Client: The target is a DUF4249 family protein from the Bacteroidota/Chlorobiota group.

Target sequence: MFSHFGLRRRVRWTFTVPLFLTAVLYLQGCDGGLAPPELKPFGSISGIITYSGSWPPADSLDDLRFIAMRFIPADTADFLQLNKMEISSSLDLFVDTDSFLIENVIPGGFFYSGVAQKFSIDLLAWRPVGLVEENGGIFEVEPASRTVVSIHVDFDHLPPFPPESQ

Starting minibinder sequence: NKLKRMLKKKLTKMLMDHRDTMKENAQEFYLKIQKAKKESGEELAKVLKEKEETEAEQNKTIEELVEEEEALNQ

The predicted pose of the binder on its target:
């Protein structure tokens, strides 16, 4: 006599047919929503940003966002490859520290990440102002996991753009 | 002038809204690809083709917004 496996709403095991049917219930995410959910396929990115130096004038701060790119950009047109990047909500202006959270990130590697400033209202008027430096700016997002990054933006010492070729 | 500035601001908003749609579509395709990998290679090939077609359309939208901004600059 097989033991009842049974977590489930549609069919529970009995010893006539139902070993299959009980197993199907478990496979279907089991037991009336009290069972553990399926593994979450997406990860997240969170970060802490610190600022130093002289902020740009307000009229050159059209927007400020954290970006993470799945490739190393060659020029500013590459910031329009939106399907190959993650981008935060607008960051606060004229603060000493800030934080962000990007949810529902498809797992994979990021190879160029940091804070970008939109310095005019033009669509392509973006520049990086501080980069993730830990591990050469490279990090991996895993399923069901939060990746934490730190960025320091020194407005007196902006990173070069495009990045130096190595 | 004020009209040109307002139109460029609208183009920026349209681009950012489009990015949000692109992210939602990418999430849906990722889940479909994972499911298709479990089911069959035939289903995987179908989903990958749909993804490529969607991405081409998304990139065309971005190109059109950039061209519209360039026209405003003339």
């Amino acid at each position: 006599m097989f033991s009842h496996f049974g977590l489930r709403r549609r069919v529970r095991w009995t010893f006539t047919v139902p070993l299959f049917l009980t197993a199907v219930l478990y496979l279907q995410g089991c037991d009336g929503g009290l069972a553990p959910p399926e593994l979450k396929p997406f990860g997240s990115i969170s970060g802490i940003i610190t600022y130093s130096g002289s902020w740009p004038p307000a009229d050159s701060l059209d927007d400020l966002r954290f970006i993470a790119m799945r490739f190393i950009p060659a020029d500013t047109a590459d910031f329009l490859q939106l399907n190959k990047m993650e981008i935060s909500s607008s960051l606060d202006l004229f603060v000493d520290t800030d934080s962000f959270l990007i949810e529902n990130v498809i797992p994979g590697g990021f190879f160029y990440s940091g804070v970008a400033q939109k310095f005019s209202i033009d669509l392509l008027a973006w520049r990086p102002v501080g980069l993730v430096e830990e591990n050469g700016g490279i990090f991996e997002v895993e399923p069901a996991s939060r990746t934490v990054v730190s960025i320091h933006v020194d407005f007196d010492h902006l990173p070069p753009f495009p990045p130096e070729s190595q | 002038n004020k009209l040109k500035r307002m139109l460029k601001k609208k183009l920026t908003k349209m681009l950012m809204d489009h990015r949000d749609t692109m992210k939602e579509n990418a999430q849906e395709f990722y889940l479909k690809i994972q499911k298709a990998k479990k089911e069959s290679g035939e289903e995987l090939a179908k989903v990958l083709k749909e993804k490529e077609e969607t991405e081409a359309e998304q990139n065309k939208t971005i190109e059109e917004l950039v061209e519209e901004e360039e026209a405003l600059n003339q």

Consultant: Every structure and binding effect here comes from computation rather than measurement.

Client: Hypothetically, would phenylalanine in place of the binder's Leu31, with isoleucine in place of its Glu69, make binding worse or better?

Consultant: Worse, by prediction. Leu31, on the binder's first helix, rests against target Pro41 and Phe42. Glu69, on the second, touches target Asp122 and Leu123 and hydrogen-bonds to the latter's backbone, which an isoleucine side chain cannot do. The candidate has no reliable modelled placement, and either mutation could be responsible.

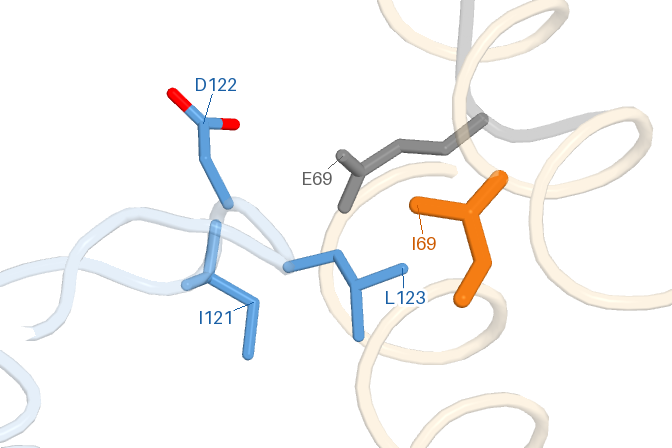
Isoleucine in place of binder Glu69 near target Ile121, Asp122 and Leu123, with the old side chain gray, the new one orange and the target's residues blue. The close-ups each come from a single predicted structure, whose polar contacts are dashed; the discussion ignores those that don't recur across predictions.

Client: Threonine in place of Ala26, with phenylalanine in place of Leu31, would impair recognition of the target. True?

Consultant: True, recognition is predicted to suffer. Ala26 only grazes target Ile106, and threonine's branched side chain is less comfortable in a helix. Again the binder's position is uncertain. Both candidates share Phe31, so the ring may fit poorly beside target Pro41 and Phe42, but neither isolates it.

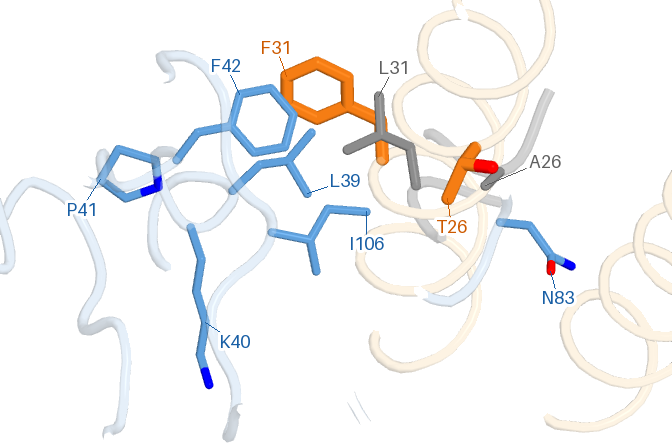
Phenylalanine in place of binder Leu31 and threonine in place of Ala26, with target Pro41, Phe42, Asn83 and Ile106.

Client: Is methionine in place of Leu15 an upgrade?

Consultant: No, more of a predicted sidegrade. Leu15, on the first helix, nestles against two target loop residues, Leu82 and Leu123. Methionine reaches both, suggesting that this greasy patch accepts a flexible hydrophobic substitute. The starting design remains the incumbent.

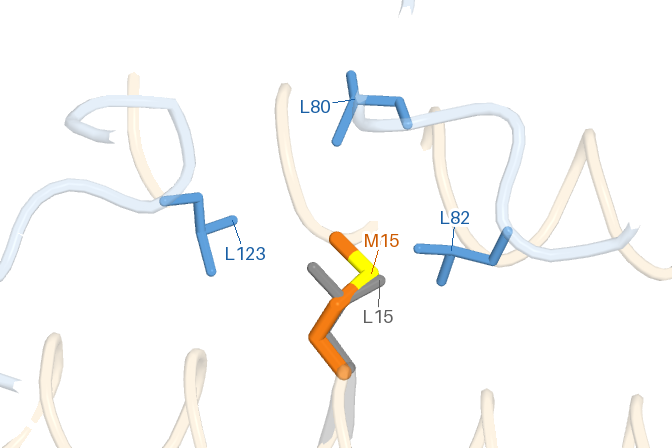
Methionine in place of binder Leu15, with target Leu80, Leu82 and Leu123.

Client: Tell me whether isoleucine in place of Val66 leaves binding better or worse than the incumbent's.

Consultant: Neither; computed binding looks about equal. Val66, on the second helix, just brushes target Leu80 and Leu123. The longer isoleucine settles against both and reaches Leu124, but the added contact brings no evident benefit, so Val66 stays.

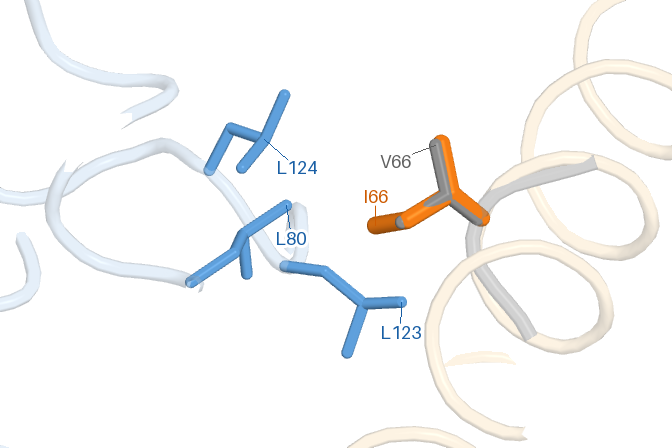
Isoleucine in place of binder Val66, with target Leu80, Leu123 and Leu124.

Client: Does glutamate in place of Lys9 strengthen the binder's hold?

Consultant: No, predicted binding stays roughly where it is. Both side chains lean on target Ile121, so the positive charge at this first-helix position seems dispensable. Elsewhere, binder Lys23 stops resting against target Asn104. The incumbent stands.

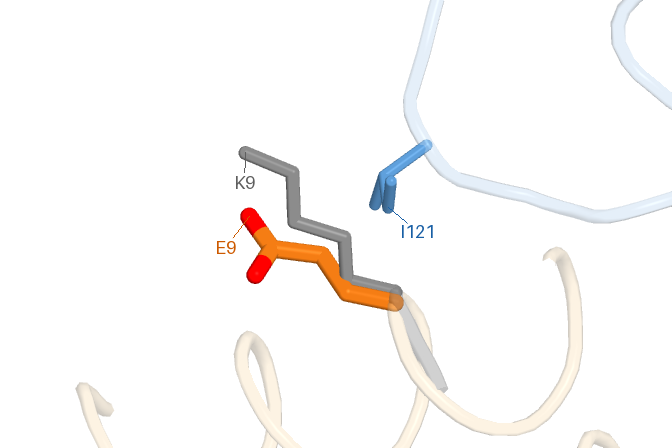
Glutamate in place of binder Lys9, beside target Ile121.

Client: Would isoleucine in place of Leu15, with glycine in place of Ile62, make the binder worse or better?

Consultant: Worse, according to the model. Ile15 keeps leucine's partners, target Leu82 and Leu123, but Gly62 gives up the second helix's packing against target Leu80 and Leu82. Binder Val66 picks up target Leu80 and Tyr30 picks up target Pro41, while Lys23 slips off target Asn104. Glycine removes hydrophobic surface and tends to loosen helices, making it the likelier cause, though the mutations are not separated.

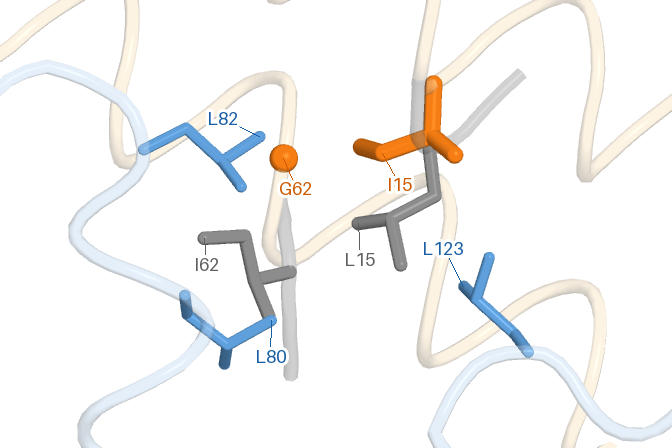
Isoleucine in place of binder Leu15 and glycine in place of Ile62, with target Leu80, Leu82 and Leu123.

Client: Phenylalanine in place of Lys8, with tryptophan in place of Tyr30, would impair recognition. Is that so?

Consultant: It is, in the prediction. Lys8 lies against target Ile121 and forms a salt bridge with Asp122; phenylalanine touches both but cannot pair with the charge. Further along the first helix, Trp30 keeps tyrosine's contacts with target Phe42, Ile106 and Pro107 and adds Pro41. Binder Gln27 gains target Ile106, and Lys23 loses its packing on target Asn104. The missing salt bridge is a plausible cost.

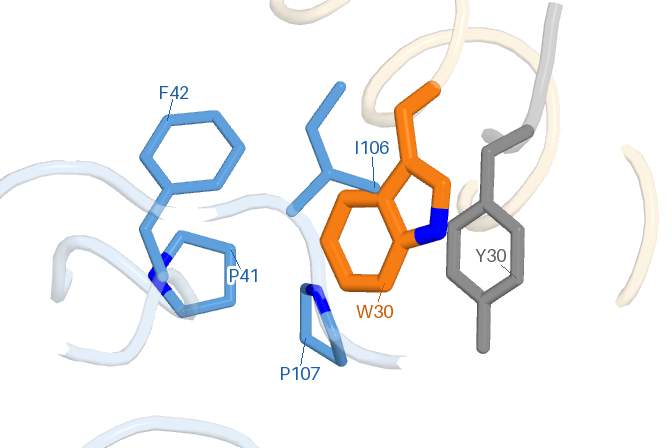
Tryptophan in place of binder Tyr30, with target Pro41, Phe42, Ile106 and Pro107.

Client: Is aspartate in place of Thr12, with alanine in place of Glu69, an upgrade?

Consultant: No, a predicted downgrade. Thr12 lightly touches target Lys118, Ile121 and Leu123. Aspartate rests against Lys118 but brings negative charge close to target Asp62. Ala69 removes a similar charge conflict with target Asp122 and still touches Leu123, yet loses the hydrogen bond to its backbone. The new repulsion, the lost bond or both could be responsible.

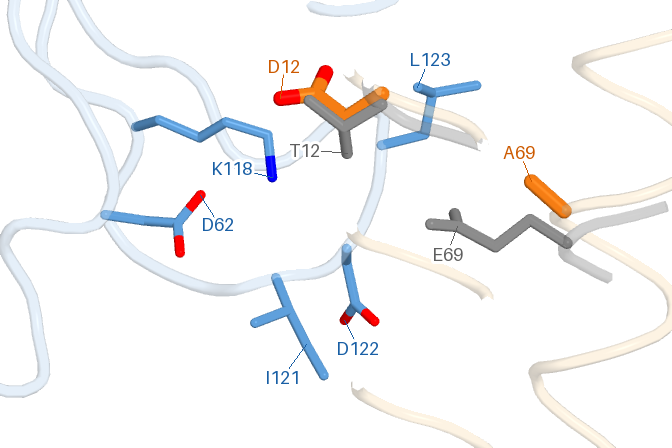
Aspartate in place of binder Thr12 and alanine in place of Glu69, with target Asp62, Lys118, Ile121, Asp122 and Leu123.

Client: Tell me how phenylalanine in place of Leu15, with lysine in place of Glu69, compares with the incumbent.

Consultant: Its computed binding is worse. Lysine might seem a natural partner for target Asp122, but it cannot accept glutamate's hydrogen bond from the backbone of target Leu123. A rigid ring may also crowd target Leu82 and Leu123, where leucine and methionine both fit. With no dependable bound arrangement, these remain guesses.

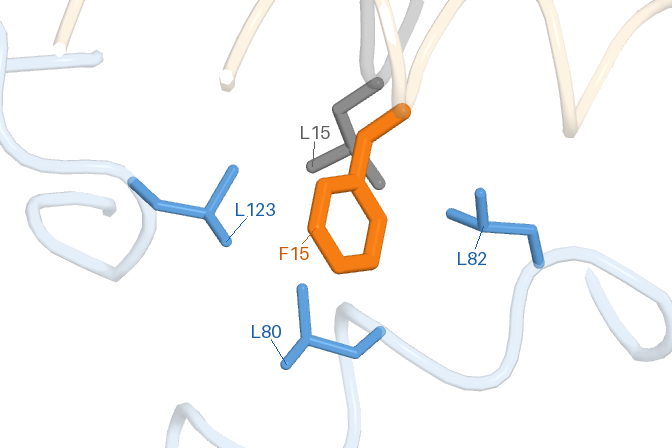
Phenylalanine in place of binder Leu15, with target Leu80, Leu82 and Leu123.

Client: Does arginine in place of Leu11, with tryptophan in place of Tyr30, strengthen the hold?

Consultant: No, modelled binding hardly moves, and neither mutation is kept. Arg11, like leucine, only skims target Leu123. Trp30 again adds target Pro41 to tyrosine's contacts. Since tryptophan appears tolerated here, the earlier decline probably owes more to replacing Lys8.

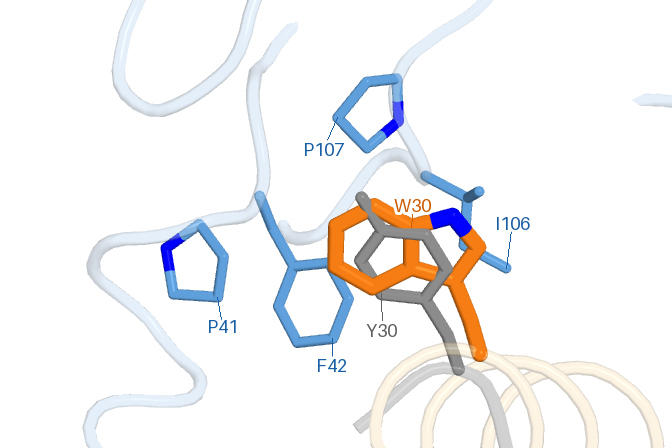
Tryptophan in place of binder Tyr30, among target Pro41, Phe42, Ile106 and Pro107.

Client: Hypothetically, would methionine in place of the binder's Leu65 make binding worse or better?

Consultant: Neither, as predicted. Both side chains make only glancing contact with target Leu123 from the second helix, so there is probably little at stake. Binder Lys23 again loses its packing on target Asn104, without apparent cost. Leu65 stays.

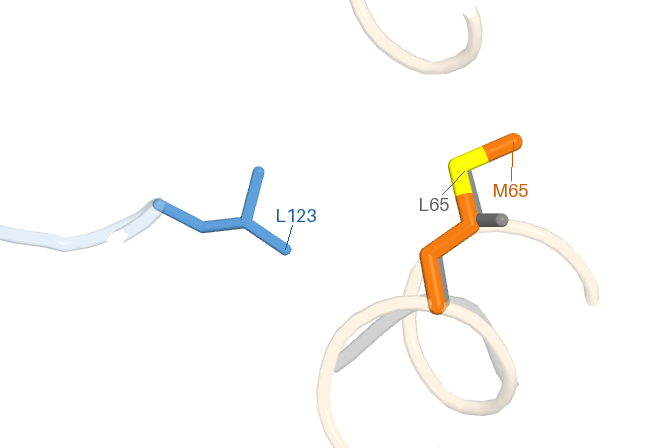
Methionine in place of binder Leu65, near target Leu123.

Client: Isoleucine in place of Tyr30 would impair recognition. True?

Consultant: True, and the predicted loss is large. Tyrosine's ring lies against target Phe42, Ile106 and Pro107, whereas with isoleucine the model cannot place the binder confidently. Given that tryptophan is tolerated, this patch seems to need a broad aromatic face, which a shorter, branched hydrophobic residue cannot supply.

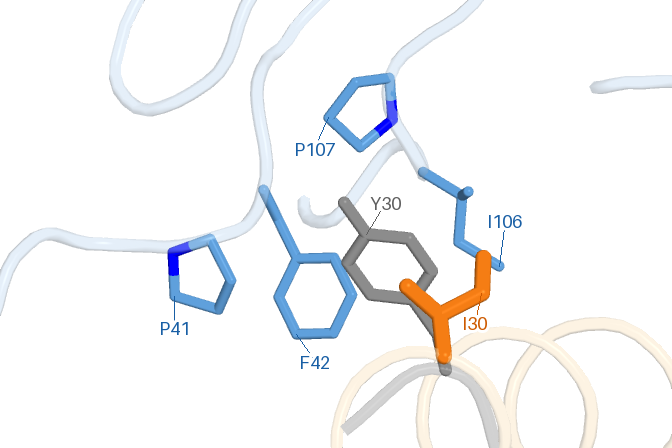
Isoleucine in place of binder Tyr30, laid onto the incumbent's pose, with target Pro41, Phe42, Ile106 and Pro107.

Client: Is leucine in place of Gln27 an upgrade?

Consultant: Yes, a predicted upgrade. Gln27, a helical turn from Tyr30, touches target Phe42. Leucine keeps that contact and adds target Asn104 and Ile106, probably because a nonpolar side chain suits this largely hydrophobic patch better than an amide. Binder Lys23 also gains a hydrogen bond to the backbone of target Asn104, and Tyr30 reaches target Pro41. This candidate becomes the incumbent.

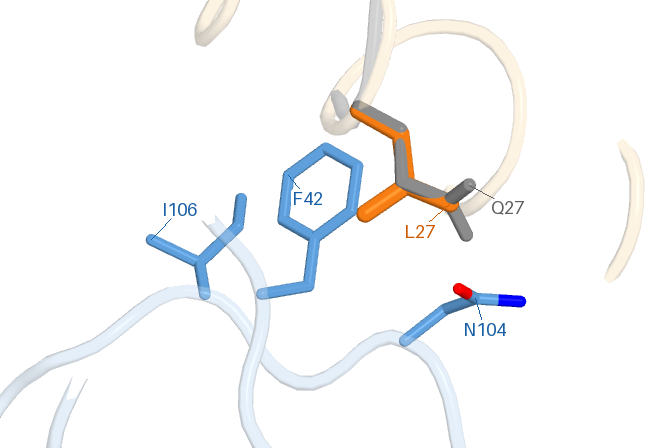
Leucine in place of binder Gln27, with target Phe42, Asn104 and Ile106.

Client: Tell me whether tyrosine in place of Lys23 leaves binding better or worse than the incumbent's.

Consultant: Neither; expected binding is about equal. Lys23 forms a salt bridge with Glu86 on a target strand and hydrogen-bonds to the backbone of target Glu103 and Asn104. Tyrosine keeps both backbone bonds, and packs against and hydrogen-bonds to Glu86. Hydrogen bonding may therefore matter more here than charge. The incumbent keeps Lys23.

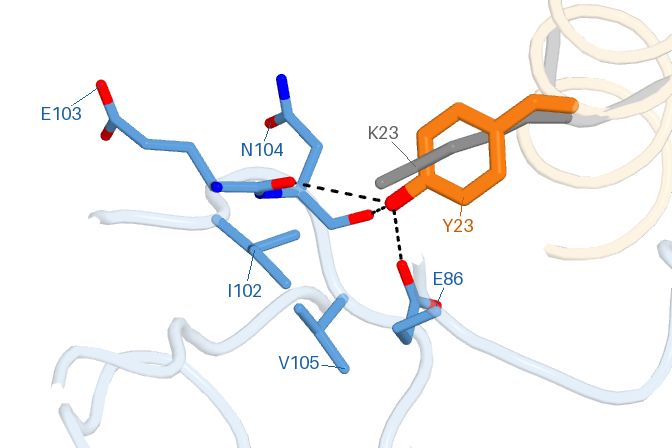
Tyrosine in place of binder Lys23, with target Glu86, Ile102, Glu103, Asn104 and Val105.

Client: Does lysine in place of Arg19, with leucine in place of Lys38, strengthen the hold?

Consultant: Yes, predicted binding strengthens greatly. Arg19, midway along the first helix, lies against target Leu82 and Ile87, hydrogen-bonds to the backbone of Met85 and forms a salt bridge with Glu86. Lysine gives up that bridge, keeps the rest and adds a bond to Leu82's backbone, so its compact tip may fit this spot better. Position 38 has no steady target contact with either residue, though leucine could stabilize the helix. Neither mutation can be credited alone, and both enter the new incumbent.

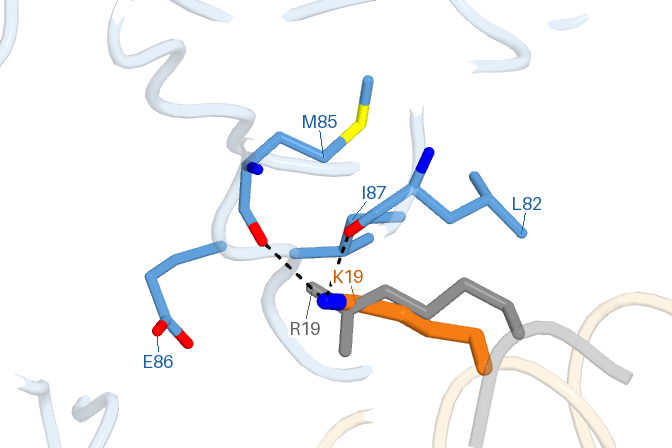
Lysine in place of binder Arg19, with target Leu82, Met85, Glu86 and Ile87.

Client: Would tryptophan in place of Lys9, with alanine in place of the binder's Glu42, make binding worse or better?

Consultant: Far worse, by prediction. Trp9 rests on target Ile121 as lysine does, and position 42, on the second helix, has no lasting target contact before or after. The contacts do not explain the drop, and the incumbent stands.

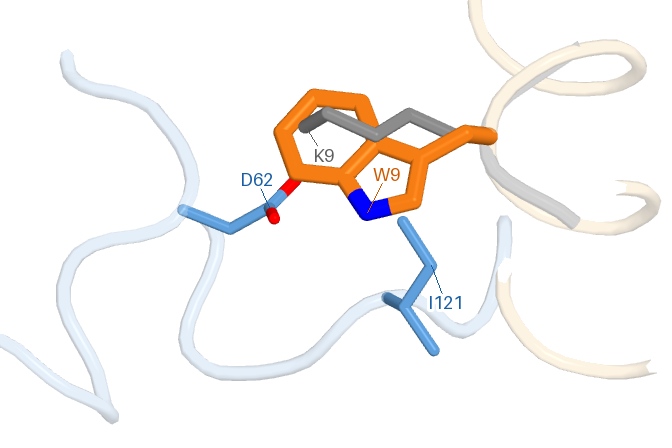
Tryptophan in place of binder Lys9, with target Asp62 and Ile121.

Client: Isoleucine in place of Lys9, with tyrosine in place of the binder's Glu42, would impair recognition. True?

Consultant: True, computed recognition is severely impaired. No trustworthy placement emerges, so it is unclear whether Ile9 keeps lysine's contact with target Ile121. Glutamate is tolerated at position 9, so that site may prefer a polar residue. But this candidate and the previous one both remove binder Glu42, which could matter indirectly.

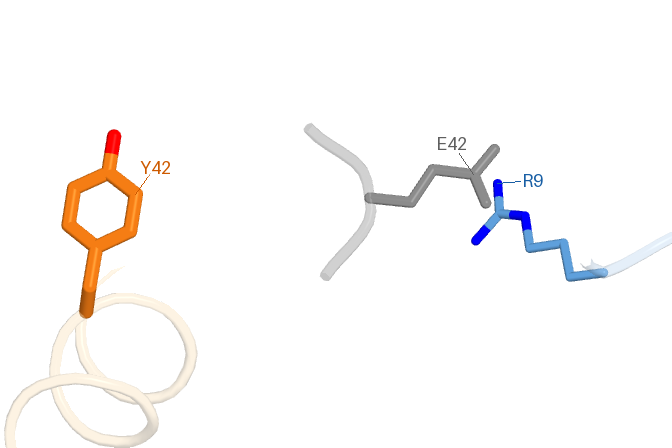
Tyrosine in place of binder Glu42, laid onto the incumbent's pose, with target Arg9.

Client: Which design comes out best overall?

Consultant: The one carrying lysine in place of Arg19, leucine in place of Gln27 and leucine in place of Lys38. It is predicted to bind far better than the starting design, with a confidently modelled interface.

Final sequence: NKLKRMLKKKLTKMLMDHKDTMKENALEFYLKIQKAKLESGEELAKVLKEKEETEAEQNKTIEELVEEEEALNQ

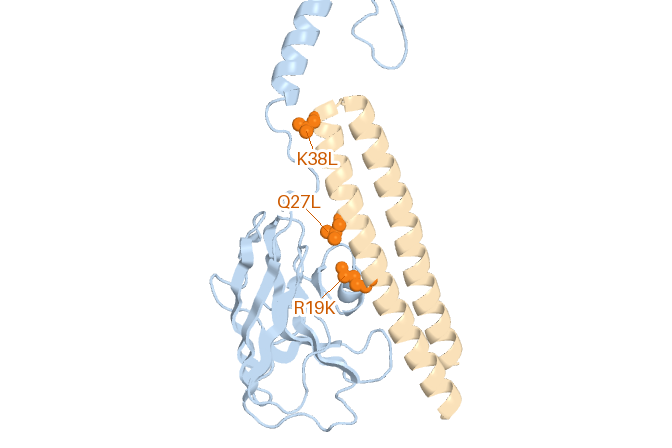
The whole final complex, with the target pale blue, the binder pale orange and the side chains that differ from the start as orange spheres.

Client: What does this target want from a binder?

Consultant: The predictions favor a first helix that spans two hydrophobic patches. At the target's Pro41, Phe42, Ile106 and Pro107, they favor leucines at binder positions 27 and 31 and an aromatic ring at 30. At the target's Leu80, Leu82 and Leu123, they favor leucine or methionine at 15, supported by Ile62 from the second helix. Binder Met16 and Met22 add packing, against target Arg65 and Ile87 and target Leu82 and Asn83 respectively, though neither is varied.

Between the patches, they favor side chains that hydrogen-bond to the target's backbone: lysine at 19, in company with Leu38, and lysine or tyrosine at 23. Binder Lys8, pairing with target Asp122, and Glu69, bonding to target Leu123, look worth keeping.

The clearest thing to avoid is trading the ring at 30 for isoleucine. Paired mutations also argue, less firmly, against phenylalanine at 15 or 31, glycine at 62, aspartate at 12, and hydrophobic replacements for Lys9 and Glu42 together.